# Nanobody substitutions against a YgjP-like metallopeptidase

The target is a YgjP-like metallopeptidase domain-containing protein from Acetobacteraceae.

Target sequence: MNSFPSTPVIWKRSTKAKRITLRIEPVDGNIVLTLPPRATQAQAMAFLQEHGEWVAKALASLPPKTLLKAGHSIPIEGQLAPIIHEPEAKRGCWLDDEGLHVSGAAEHTERRVRDFLHKLASKRLNNSVRHYSGAMQLFPKRVDLRDVRSRWGSCTREGRIMLSWRLVFTPPHIRDYVVIHELAHLEHFNHSPAFWTLVERFCTKGASGRLAAERWLRNNGTALLRIA

Starting nanobody, numbered sequentially along its chain: EVQLVESGGGLVQAGGFLRLSCELRGSTFSIYDMAWFRQAPGKEREFVAGMDRLLLGLEFVKGRFTISRDNAKSTVYLQMSSLKPEDTAIYFCARVNFQLSSNPGRDADYWGRGTQVTVSS

Modelled complex:
Amino acid sequence: MNSFPSTPVIWKRSTKAKRITLRIEPVDGNIVLTLPPRATQAQAMAFLQEHGEWVAKALASLPPKTLLKAGHSIPIEGQLAPIIHEPEAKRGCWLDDEGLHVSGAAEHTERRVRDFLHKLASKRLNNSVRHYSGAMQLFPKRVDLRDVRSRWGSCTREGRIMLSWRLVFTPPHIRDYVVIHELAHLEHFNHSPAFWTLVERFCTKGASGRLAAERWLRNNGTALLRIA
Amino acid sequence: EVQLVESGGGLVQAGGFLRLSCELRGSTFSIYDMAWFRQAPGKEREFVAGMDRLLLGLEFVKGRFTISRDNAKSTVYLQMSSLKPEDTAIYFCARVNFQLSSNPGRDADYWGRGTQVTVSS
């Protein structure tokens, strides 16, 4: 079965999985079943059917998708910006007080907006990392921007930091919290009191600012995964 | 003040079952990710199961264990069945952040004090 009832079901087999697991992938709204090596498809289907009410509730709670097309609005650095198609404009894509302007044929709008957002994200996130890396005296080995479907950021023990380009949609103080959070993992590879003390020292408004940023991401983050 | 209050631990014979409960107090339960960890004597604490608050995109089940939540009671449960002596450990409830954790199998924002589970042969 490739759907349940009308929602696509994606099957994954994983040598690391010890039981059949079920989740809703927020980016595309697909059901994802992960099977351990010895689980059958029949067992996985029975598991999915057993949890049908959960699936229905999870799907119903997904925010609507936001398309990168004229007439839609996206938050850029926390400010809602309409996408404005101007086919004859000589600039390719630019942002001003009226919104995000994009030229060329309508069929190119999505790609041009995405490219603009990735460039803006790169500029803003790299500037933020540079600033806080210097302030905190913590220097990552490498920083990558990715379209990670399940995380805003991560840090490996080797000092490689990943940040979601979708952080460009967040108000700057939320984006900076994530940057500070991942940089702090260069010193504390855990969420101990020492880790939080470090994060709160550099966050705007300290502990209250950190907690507000966490709450903001929990309340608004899924909607940002639904853009594009 | 945020508190995680665990209950349901105890002594059980191998092959038995237990249901652990964890109530979140002093915070809004429905917007947070919840998880269970355990630590056996002489071992590092290990992730057992977790549940995303908005999307059940992260349901980690360790073999014979099932996680569930009841938002109306601000409570997360760990149903443990077919228990074995190697399941003997202190079980910790935790509030987690699956979207910001670099180490989701080890990290939490807040920890409960733990509840002892002992499985005898």

All structures and outcomes here are computed, and none has been confirmed by experiment.

## The CDR2 loop

What does L to Y at position 58 do, where the binder's leucine has no steady target contact? Predicted binding is reduced. The model cannot place the variant confidently, so its contacts offer no explanation.

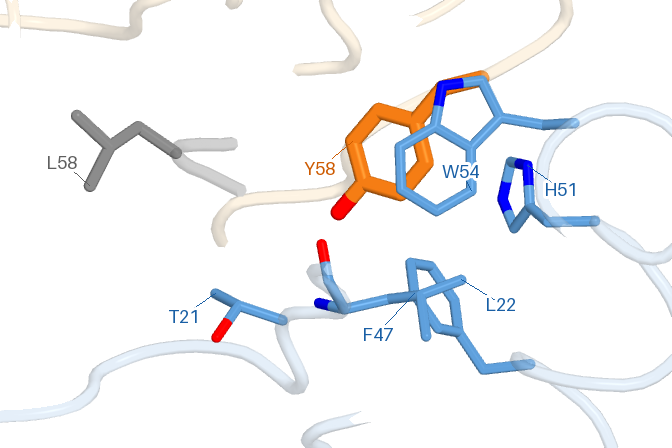
L to Y at position 58, overlaid on the earlier pose, with the old side chain gray, the new one orange, and target T21, L22, F47, H51 and W54 blue. Each close-up shows one of several predicted models, with close polar atoms joined by dashes; the text counts only contacts that most of the models share.

How does L to P at position 56 fare, given that the leucine rests against target W54? The substitution is computed to be unfavorable. No reliable pose emerges; proline restricts the backbone and lacks an amide hydrogen, and either feature might disturb the loop.

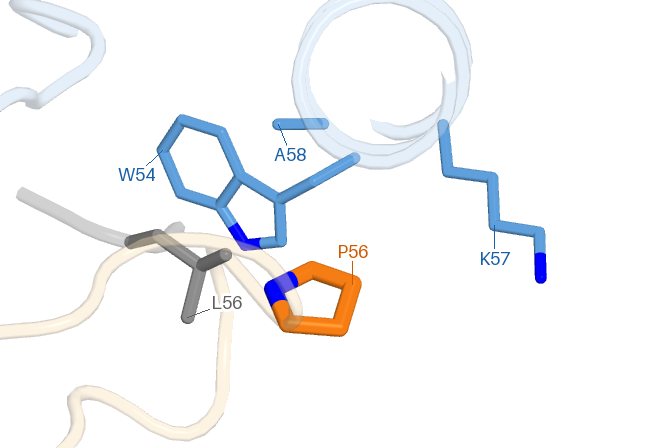
L to P at position 56, overlaid on the earlier pose, near target W54, K57 and A58.

## The CDR3 contacts

Binder L100 lies against target Y177 and V178, and its backbone hydrogen-bonds to H181. What follows from L to A at position 100? Predicted affinity decreases. The variant's placement is uncertain, but alanine is plausibly too short to cover this hydrophobic patch.

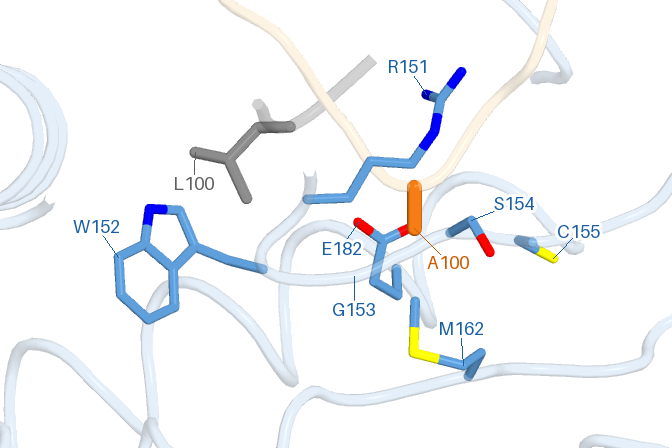
L to A at position 100, overlaid on the earlier pose, near target R151, W152, C155 and E182.

What about V to Y at position 96, where the binder's backbone hydrogen-bonds to target R218? This variant is less likely to bind, by the model. It has no dependable pose, perhaps because a large ring crowds the base of CDR3.

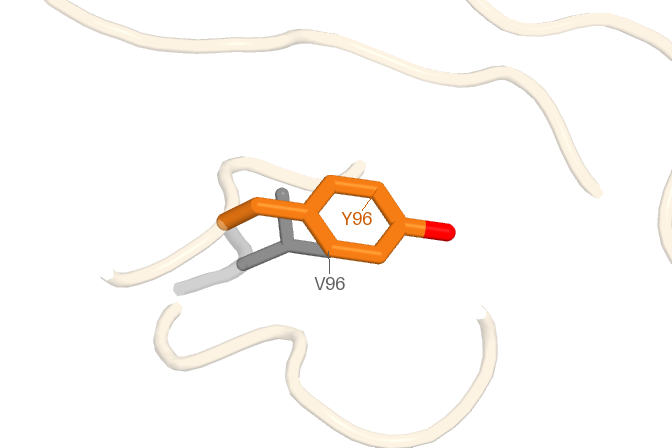
V to Y at position 96, with no target residue close enough to draw.

How does L to T at position 100 turn out, replacing the same leucine beside target Y177 and V178? Predicted binding is reduced, and the starting design remains the current lead. The model settles on no clear arrangement. Threonine, like alanine, may supply too little nonpolar surface.

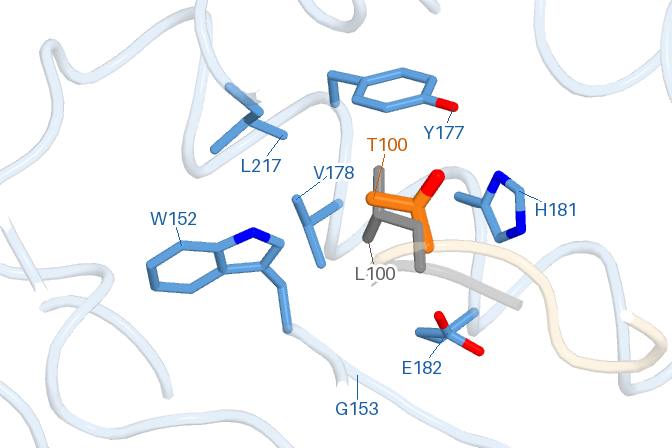
L to T at position 100, near target W152, Y177, V178 and H181.

## CDR2 and the start of CDR3

Binder G57 makes no consistent contact with the target. What comes of G to L at position 57? Predicted affinity increases, and this variant becomes the current lead. L57 sits against target T21. Elsewhere, binder M51 meets target W54, and binder T66 hydrogen-bonds to target E50 and touches H51, while binder N97 loses its packing against target R218. Leucine may both add contact surface and steady a flexible loop.

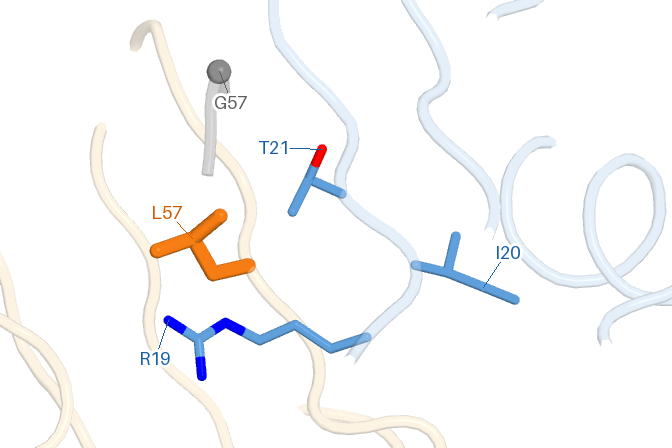
G to L at position 57, with the old binder overlaid on the new pose, near target R19, I20 and T21.

What is the effect of F to L at position 98, whose ring only grazes target R151? The substitution is computed to be unfavorable. L98 just brushes target S150, and binder D109 loses a hydrogen bond to target H191. With so little direct contact, the ring may matter mainly for the shape of CDR3.

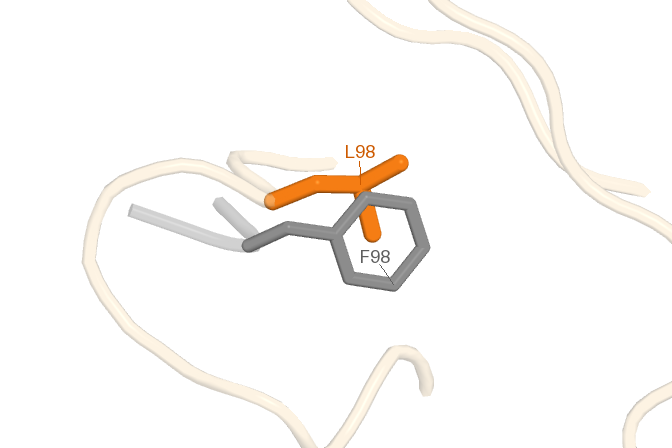
F to L at position 98, with no target residue within drawing range.

In the current lead, L56 forms a backbone hydrogen bond with target L22 and nestles among target L22, F47, H51 and W54. What does L to G at position 56 do? Predicted affinity decreases. G56 bonds to the backbone of target R23 instead, and the side-chain packing disappears. Binder L55 gains contact with target P26 and binder S102 a hydrogen bond to target H185, while binder T66 leaves target H51. Emptying the largely aromatic pocket probably outweighs the gains.

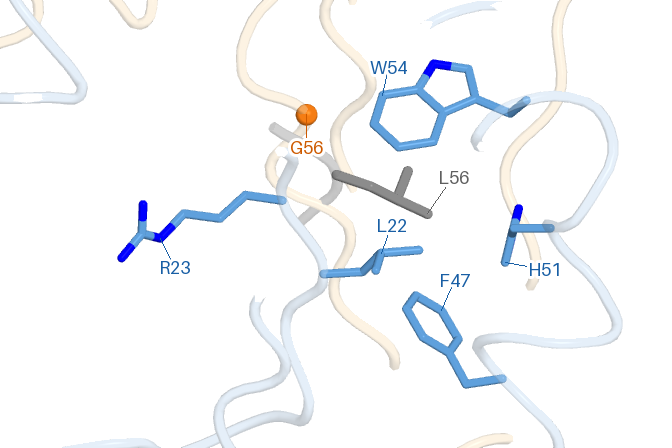
L to G at position 56, near target L22, R23, F47, H51 and W54.

How does V to I at position 96 fare, at the site of the backbone bond to target R218? By the model, the variant is far less likely to bind. No trustworthy pose is found. Since tyrosine is also unfavorable, this position may have little room for anything larger than valine.

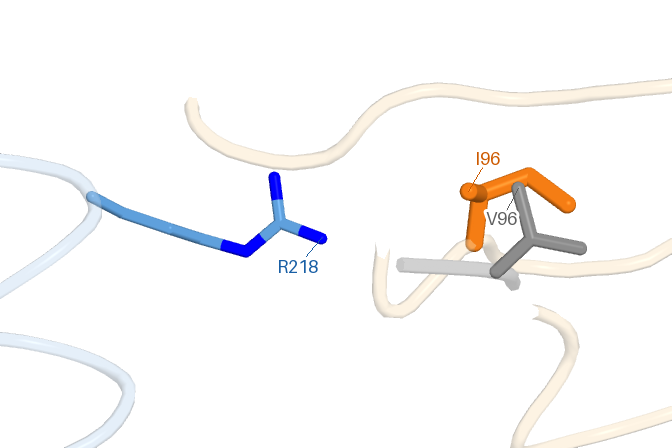
V to I at position 96, beside target R218.

Binder L58 now pairs its backbone with target I20 and leans on target F47. What follows from L to S at position 58? Predicted binding is improved, so S58 joins L57 in the current lead. Serine keeps both contacts, and binder T66 shifts its packing from target H51 to E50. A small side chain may let the backbones pair more comfortably, which would also fit the tyrosine result in the starting design.

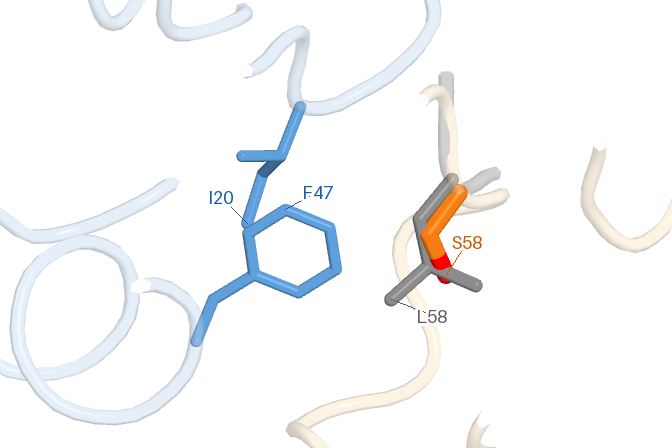
L to S at position 58, beside target I20 and F47.

## Around target R218 and I24

What happens with N to R at position 97, where the asparagine only skims target R218? Predicted affinity decreases sharply. The model cannot position this variant with confidence. A long, positive side chain could be repelled by R218, or may simply not fit.

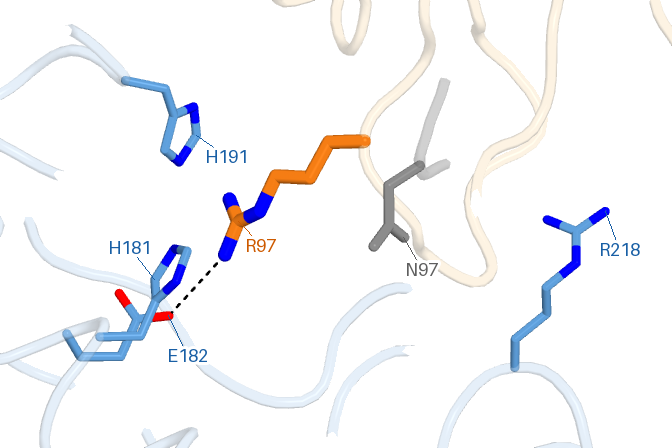
N to R at position 97, near target H181, E182, H191 and R218.

Binder L54 pairs its backbone with target I24 and presses against I24, P26 and L62. How does L to N at position 54 turn out? It is computed to be strongly unfavorable. The backbone bond survives, but the packing is gone. Among other shifts, binder I31 loses its backbone bond to target R218, and binder Q99 gains a hydrogen bond to target W152. A polar amide seems poorly matched to the nonpolar patch that leucine covers.

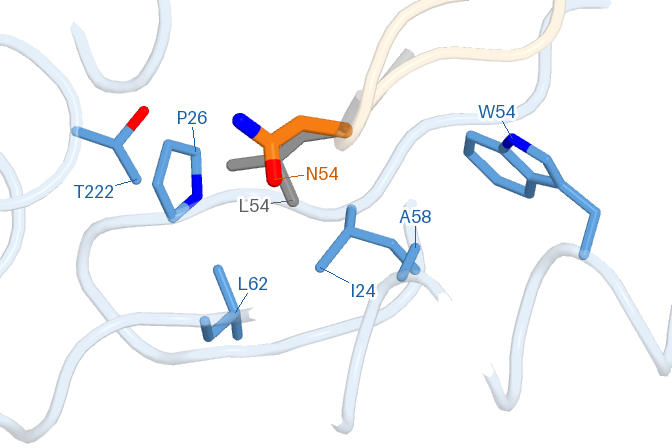
L to N at position 54, near target I24, P26, W54 and L62.

What does Y to L at position 32 do in CDR1, where the tyrosine lies against target R218? Predicted binding is reduced. L32 still touches R218, but binder I31 and V96 lose their contacts with it, and binder D109 comes near the similarly charged target E214. The flat ring may hold the arginine where backbone groups can reach it.

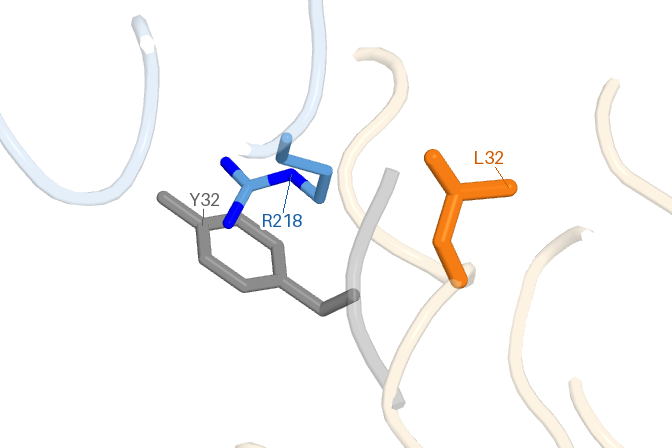
Y to L at position 32, beside target R218.

## Around target W152 and W54

Binder Q99 lies along target W152, and their backbones share a hydrogen bond. What comes of Q to A at position 99? The variant is much less likely to bind, by the model. Alanine keeps the backbone bond but loses the packing, which suggests that glutamine's reach across the tryptophan contributes a good deal.

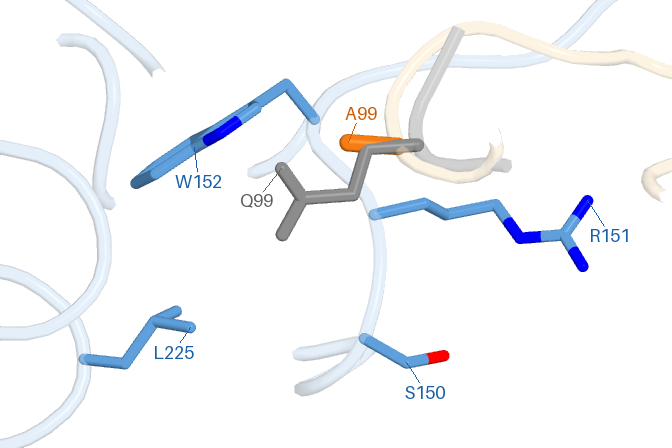
Q to A at position 99, near target S150, R151, W152 and L225.

And what of L to I at position 56, where the leucine bonds to the backbone of target L22 and now touches L22, H51 and W54? Predicted affinity increases, and the substitution is carried forward. I56 keeps these contacts and also reaches target F47. Unlike glycine or proline, isoleucine preserves leucine's hydrophobic bulk, and its branching near the backbone may suit an extended strand.

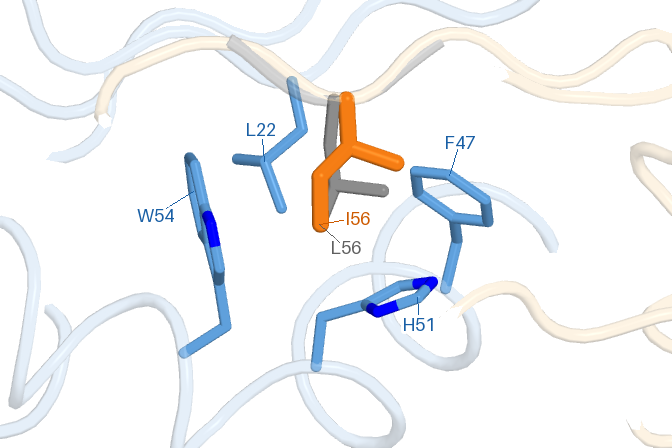
L to I at position 56, among target L22, F47, H51 and W54.

## The whole interface

The best design combines G to L at position 57, L to S at position 58 and L to I at position 56. Its predicted binding is greatly improved over the start, and its interface is modelled with confidence.

Final sequence: EVQLVESGGGLVQAGGFLRLSCELRGSTFSIYDMAWFRQAPGKEREFVAGMDRLLILSEFVKGRFTISRDNAKSTVYLQMSSLKPEDTAIYFCARVNFQLSSNPGRDADYWGRGTQVTVSS

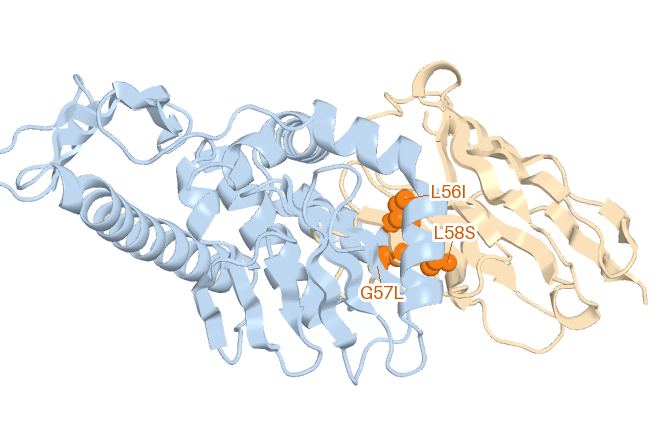
The final complex, with the target pale blue, the binder pale orange and the substituted side chains as orange spheres.

The predictions favor a CDR2 that runs alongside the target's strand, with binder positions 54, 56 and 58 bonding to the backbones of target I24, L22 and I20. They prefer sizeable aliphatic side chains at 54, 56 and 57, and a small one at 58.

Elsewhere, they favor keeping binder Q99 for its length against target W152, L100 for its nonpolar bulk against target Y177 and H181, and an aromatic ring at 98. Target R218 is held by the binder's aromatic Y32, acidic D33 and the backbones of I31 and V96, although no trial varies positions 31 or 33.

By the model, the things to avoid are a polar residue at 54, glycine or proline at 56, tyrosine at 58, loss of the rings at 32 or 98, anything bulkier than valine at 96, arginine at 97, and shorter side chains at 99 or 100.